The target was a PaREP1 domain containing protein: MDIVLEKPWKNLKEYVKARLDEAVVELRLALVLLAEGYTRNAAGKAFQAFKSYLAAVAGEQRDKLAASFKDVDRIIAYMPTRAVAKISSTLGLEREGRIALALHQYQYNGPDPEGVMSLYPDRESAKNDICWLAKRLMELIGTEIDTYIKVCNST

The starting binder was a nanobody (VHH), numbered sequentially along its chain: QVQLVESGGGLVQAGGSLRLSCAASGRTDDIWGMGWFRQAPGKEREFVAVVLVSSGITDYAHSVKGRFTISRDNAKNTVYLQMNSLKPEDTAVYYCAVRVLGDLLGRNYYWGQGTQVTVSS

Modelled complex:
Amino acid sequence: MDIVLEKPWKNLKEYVKARLDEAVVELRLALVLLAEGYTRNAAGKAFQAFKSYLAAVAGEQRDKLAASFKDVDRIIAYMPTRAVAKISSTLGLEREGRIALALHQYQYNGPDPEGVMSLYPDRESAKNDICWLAKRLMELIGTEIDTYIKVCNST
Amino acid sequence: QVQLVESGGGLVQAGGSLRLSCAASGRTDDIWGMGWFRQAPGKEREFVAVVLVSSGITDYAHSVKGRFTISRDNAKNTVYLQMNSLKPEDTAVYYCAVRVLGDLLGRNYYWGQGTQVTVSS
């Protein structure tokens, strides 16, 4: 991530554009890592792509969030992981948020057949949710990434 | 808010080329993505190509990759689709589309009127 970010309170339009570009870049990286079999790293990038997209939408929907957070501008700017569930629910992205947070957990814990530290018993179950979230993000952003077809549409 | 005017469609023989243009006016500072979709008779509208305005990142539908090129003229807020090696299955109405800031949750495109491309055998 080499993009220089304006603060949302200084230039909201540029902040939103930068976060959308970042979401596309992170999503492309997630799919490349998934194609190479690095499911933990791919899950981490998919989570980061979702957070970047969420920050863009949160910037646009500041007023909806202002009642729920003391310092909404810092929450939008930093998009802390602890805020992701509440922001996602408030903005109508609850399913996407839950899956993104599960992938964040998988990034750290890997496959867990017993379900103690991760919701994903194996790499294939994590791959399915990485692909699901990638498809959702492409729809929400309005783009189509060729790597998705190669890695997620394989039979 | 945003007005889109397409041009460049027409009738062409298989193997030929066409260049579509789409000029944007109005709230052009809010545009962050510009692209093309197409709709053949009896089929759903499908994605063709997109360019992100700030980064210049482009993406293409698998069916057109290597044959079509999307480009943008920054000074004129105009996007182009260069279509080479055209096939009869490329026959469709081609729509210019943009995404604007302030409408991300809506997932709405603003659409042009469409331009007909017909590729004969």
């Amino acid at each position: 991530m080499d993009i220089v970010l304006e603060k949302p309170w200084k230039n909201l339009k540029e902040y939103v554009k930068a976060r959308l570009d970042e979401a596309v870049v992170e999503l492309r990286l997630a799919l490349v890592l998934l194609a190479e079999g690095y499911t933990r790293n791919a899950a981490g990038k998919a989570f980061q792509a979702f957070k970047s997209y969420l920050a863009a939408v949160a910037g646009e929907q500041r007023d909806k969030l202002a009642a729920s957070f003391k310092d909404v501008d810092r929450i939008i700017a930093y998009m802390p992981t602890r805020a992701v569930a509440k922001i996602s629910s408030t903005l109508g992205l609850e399913r996407e948020g839950r899956i993104a947070l599960a992938l964040h957990q998988y990034q750290y814990n890997g496959p867990d057949p017993e379900g103690v530290m991760s919701l994903y018993p194996d790499r294939e179950s994590a791959k399915n949710d990485i692909c699901w979230l990638a498809k959702r993000l492409m729809e929400l952003i309005g783009t189509e990434i060729d790597t998705y077809i190669k890695v997620c549409n394989s039979t | 808010q945003v007005q889109l005017v397409e041009s460049g469609g027409g009738l062409v023989q298989a193997g030929g080329s066409l260049r579509l243009s789409c000029a944007a006016s109005g709230r052009t500072d809010d545009i962050w993505g510009m692209g093309w979709f197409r709709q053949a008779p009896g089929k759903e509208r499908e994605f063709v190509a997109v360019v992100l305005v700030s980064s210049g990142i482009t993406d293409y539908a698998h069916s057109v990759k290597g044959r079509f090129t999307i480009s943008r003229d920054n000074a004129k807020n105009t996007v182009y689709l260069q279509m080479n090696s055209l096939k009869p299955e490329d026959t469709a109405v081609y729509y210019c589309a943009v995404r604007v800031l302030g409408d991300l949750l809506g997932r709405n495109y603003y659409w042009g009127q469409g331009t007909q491309v017909t590729v004969s055998s």

All structures and binding effects described here were computed, and experiments might show otherwise.

The first design combined V100T, L101I and Y109W in CDR3, and its predicted binding was stronger. Isoleucine lay against the target's K13, V16 and K17, as leucine had, while position 100 made no consistent contact in either form. Y109 had hydrogen-bonded to the backbone of target G142, whereas tryptophan rested against that residue. No single mutation could be credited, and all three passed into the incumbent, the best design so far.

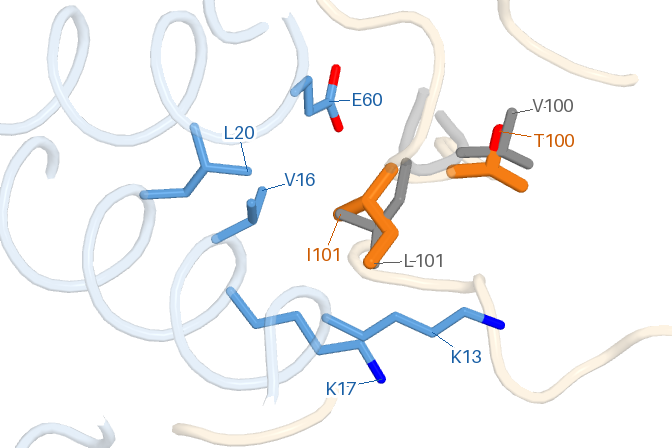
L101I and V100T with target K13, V16 and K17, showing old side chains in gray, new ones in orange and target residues in blue. Dashes in these pictures mark polar contacts in a single prediction; the text goes by what most predictions agree on, which may be fewer bonds.

D59G, I101L and L105K together appeared to hurt modelled binding severely. Glycine gave up the salt bridge from CDR2 to target R28 and the hydrogen bond to T143. L101 no longer reached target V16, and K105 brought a charged side chain against the nonpolar V57, although it hydrogen-bonded to the target backbone at L91. Any of these might have contributed.

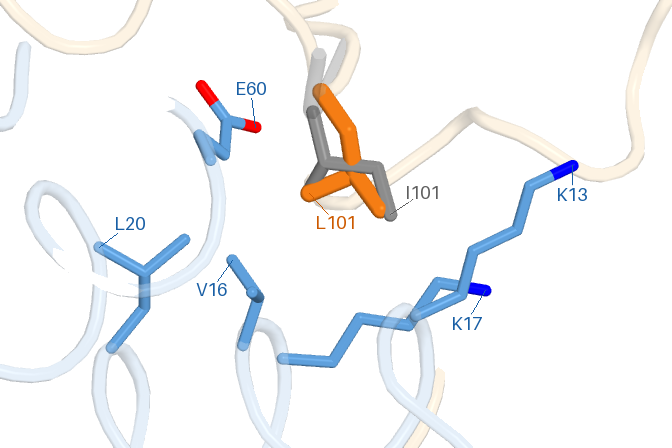
I101L beside target K13, V16 and K17.

Introduced into the incumbent, W32Y and V50N were a predicted improvement, and both were kept. In CDR1, tyrosine covered less of the target than tryptophan but stayed against L20 and I141, trading a hydrogen bond to D21 for one to the I141 backbone. Position 50 only grazed target G142 and T143 before and after.

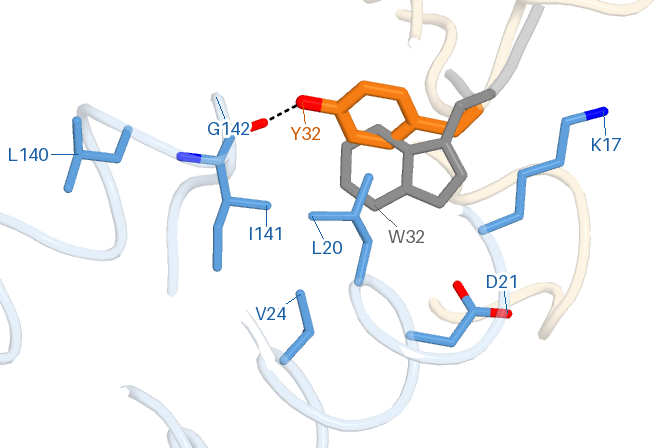
W32Y among target L20, D21, V24 and I141.

Relative to this new incumbent, Y32S with L52M greatly weakened the computed association. Serine lost the ring's packing against target L20 and I141, along with the backbone hydrogen bond. Methionine in CDR2 kept leucine's contact with target V24 and added L20, so the missing ring seemed the likelier cause.

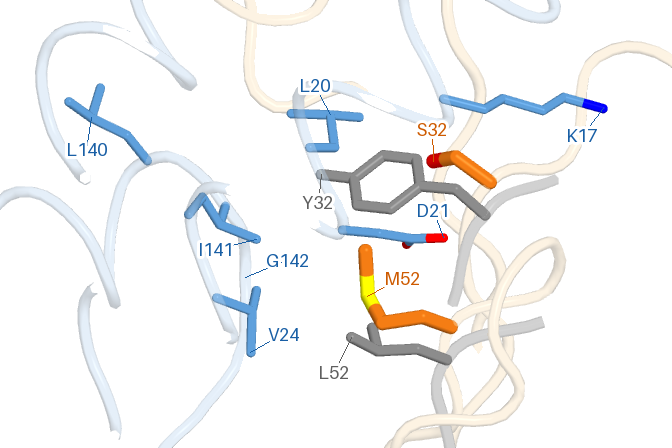
Y32S and L52M near target L20, V24 and I141.

Predicted binding after I101T alone was weaker. Threonine still met target V16 but no longer packed against K13 or K17. A small polar residue was presumably a poorer partner for the hydrocarbon stems of these lysines.

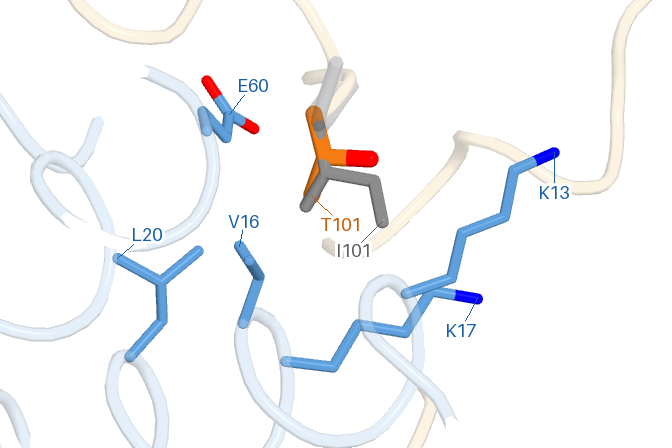
I101T facing target K13, V16 and K17.

G102L also seemed to harm binding in the model. The glycine backbone had hydrogen-bonded to target E60, which leucine scarcely reached. Glycine can adopt backbone angles unfavorable to other residues, and the loop may have needed that freedom.

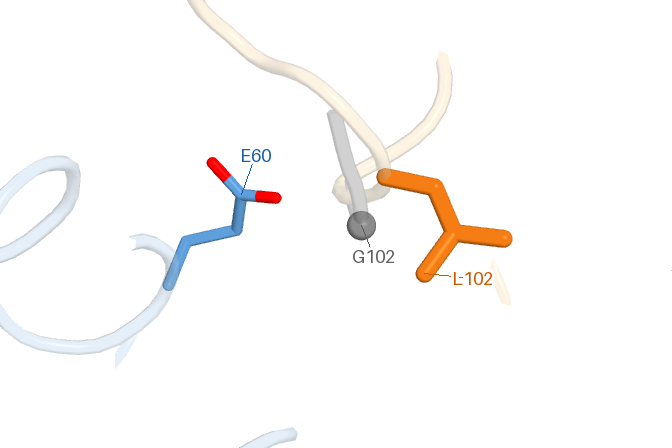
G102L next to target E60.

I101Y was a large setback for predicted binding. Tyrosine retained target V16 and K17 but lost K13, and the binder's D29 lost its backbone hydrogen bond to K17. Taken with threonine, this suggested a site suited to a medium-sized aliphatic side chain.

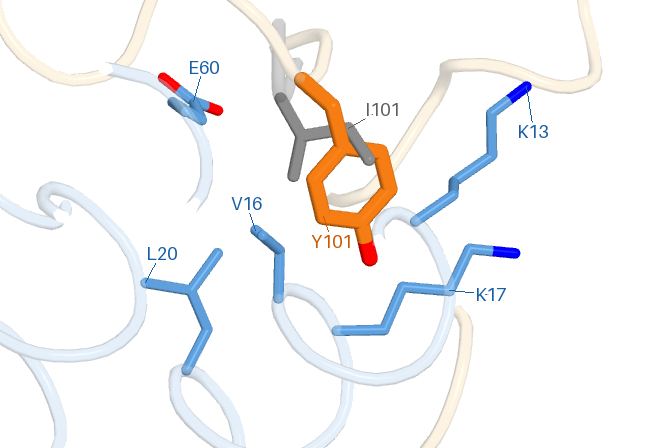
I101Y with target K13, V16 and K17.

Compared with the incumbent, Y32W, D103N and W109F left the computed association about the same and were not adopted. W32 regained target K17 and V24 but lacked the hydrogen bond to I141, while F109 still lay against target G142. N103 preserved the hydrogen bond to target E60, understandably, since it came from the binder's backbone. Opposing effects could have cancelled.

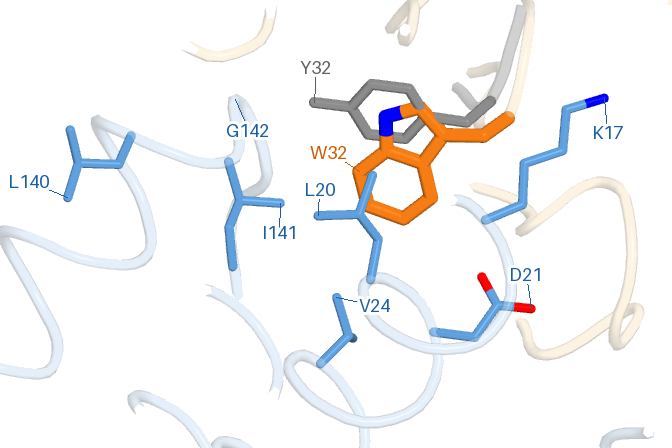
Y32W among target K17, L20, V24 and I141.

After R99L, I101L and L104M, binding was predicted to be much weaker. L99 could not replace arginine's hydrogen bonds to the target backbone at L140 and I141, and L101 again missed target V16. M104 lost both the contact with target A56 and the backbone hydrogen bond to E60. The damage could not be apportioned among them.

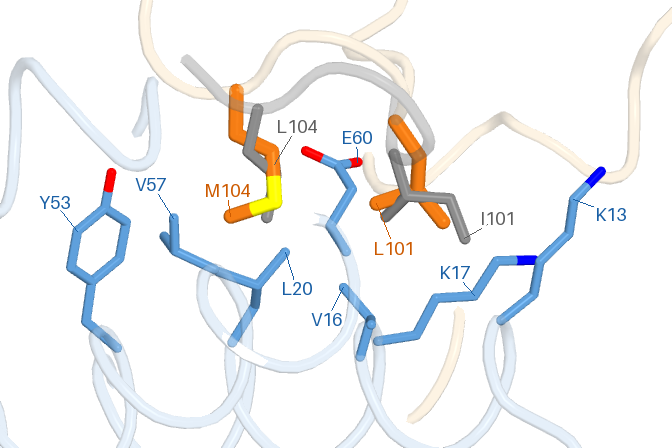
L104M and I101L with target V16, L20, V57 and E60.

L52F appeared to help modelled binding and was carried forward. Leucine had touched only target V24, whereas phenylalanine also reached I141 and T143, and the binder's F47 and D59 now packed against T143 as well. The larger ring probably filled space between the target's helices and the adjoining loop.

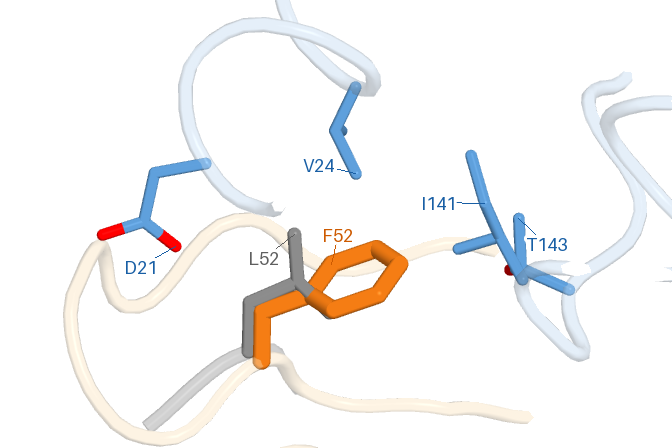
L52F near target V24, I141 and T143.

Made in this updated incumbent, F52D and W109F were a major predicted setback. Aspartate gave up the ring's contacts and placed a negative charge near target D21, while F109 had no lasting contact with target G142. Lost packing and charge repulsion at position 52 offered the most plausible explanation.

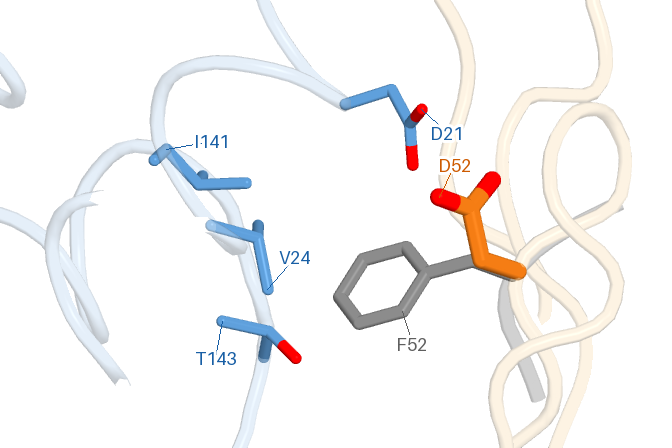
F52D near target D21, V24, I141 and T143.

Against the same incumbent, L104Y sharply weakened the computed association. Leucine had nestled among target L20, A56, V57 and E60, with its backbone hydrogen-bonded to E60. Tyrosine lost all of this and lay against target Q61 instead, apparently too bulky for the recess.

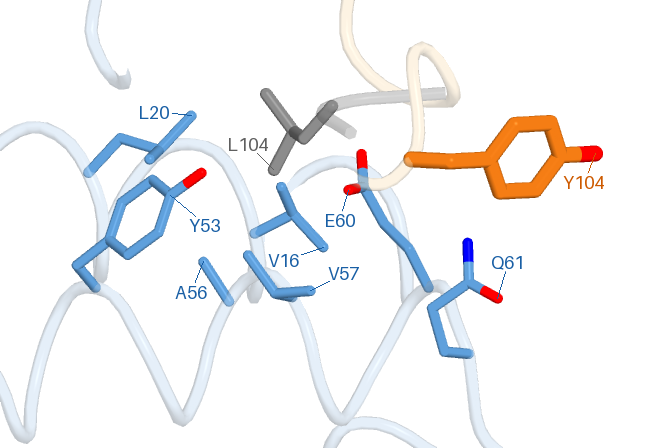
L104Y with target L20, A56, V57, E60 and Q61.

With Y32W on its own, predicted binding was weaker. Tryptophan packed against target L20 and I141 but lacked tyrosine's hydrogen bond to the I141 backbone, suggesting that the hydroxyl mattered. The earlier neutral design containing Y32W had carried other mutations and leucine at position 52, so the preference may have depended on context.

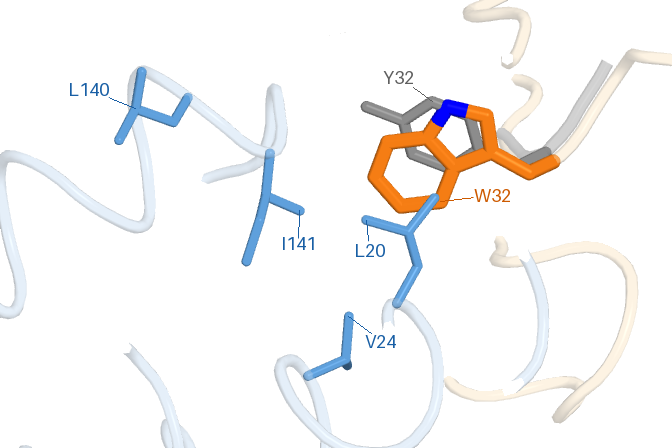
Y32W beside target L20, V24 and I141.

W109I seemed to matter little for modelled binding, and the incumbent stood. Isoleucine made no stable contact where tryptophan had touched target G142, implying that this packing contributed little.

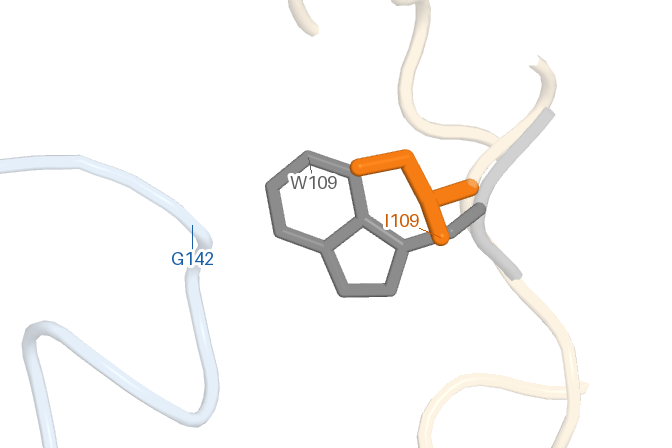
W109I with target G142.

G33A with W109Y was likewise a roughly neutral change in the predictions and was not retained. Neither residue at position 33 engaged the target consistently. Tyrosine exchanged packing against target G142 for a hydrogen bond to its backbone, again pointing to a tolerant position.

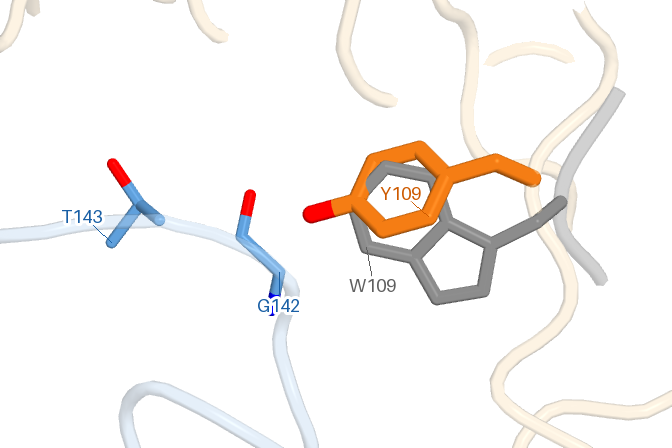
W109Y near target G142 and T143.

Relative to the incumbent, D30Y and L105V weakened the predicted association. Y30 touched target K13 but could not reproduce aspartate's salt bridge, and the shorter V105 kept target V57 while losing L91. Either loss could have been responsible.

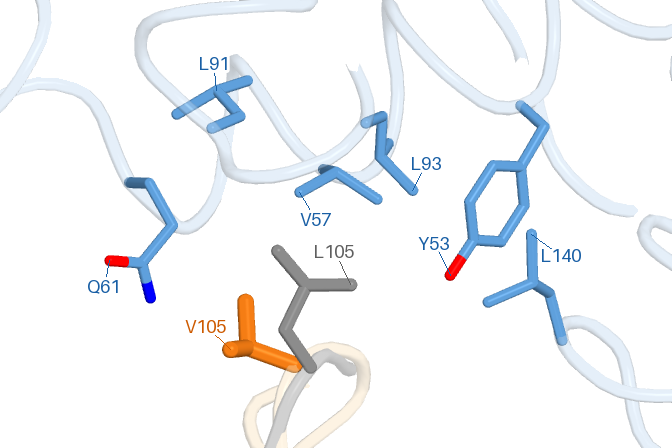
L105V with target V57, L91 and L93.

The best design overall was therefore the one obtained with L52F. It carried W32Y, V50N, L52F, V100T, L101I and Y109W, had a confidently modelled interface, and was predicted to bind far better than the starting nanobody.

Its sequence was: QVQLVESGGGLVQAGGSLRLSCAASGRTDDIYGMGWFRQAPGKEREFVANVFVSSGITDYAHSVKGRFTISRDNAKNTVYLQMNSLKPEDTAVYYCAVRTIGDLLGRNWYWGQGTQVTVSS

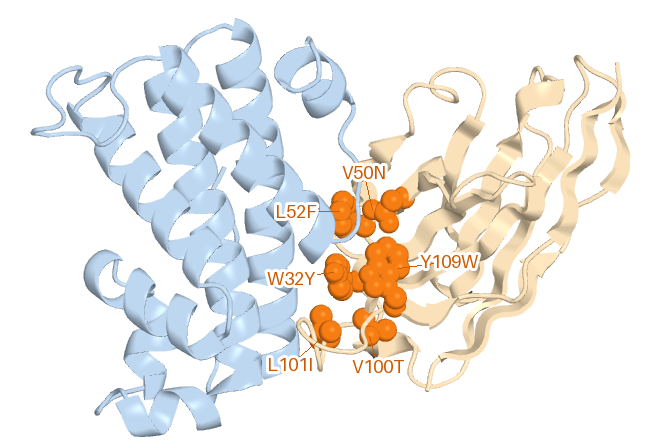
The whole final complex, with the target in pale blue, the binder in pale orange and side chains that differ from the start as orange spheres.

The predictions favored a binder that met the target's helices with nonpolar side chains of well-matched size. Single mutations supported isoleucine at 101 against target K13, V16 and K17, leucine at 104 among target L20, A56 and V57, and phenylalanine at 52 across target V24, I141 and T143. They also supported tyrosine at 32, bonded to the target's I141 backbone, and glycine at 102, within the stretch of CDR3 backbone that held target E60.

Combined mutations gave less direct support for the binder's D30 and D59 opposite target K13 and R28, for R99 as a hydrogen-bond donor to the target backbone, and for leucine at 105. Position 109 tolerated several side chains. The predictions argued against adding bulk at 102 or 104, placing a small polar or large aromatic residue at 101, removing the ring at 32, and bringing a negative charge close to target D21.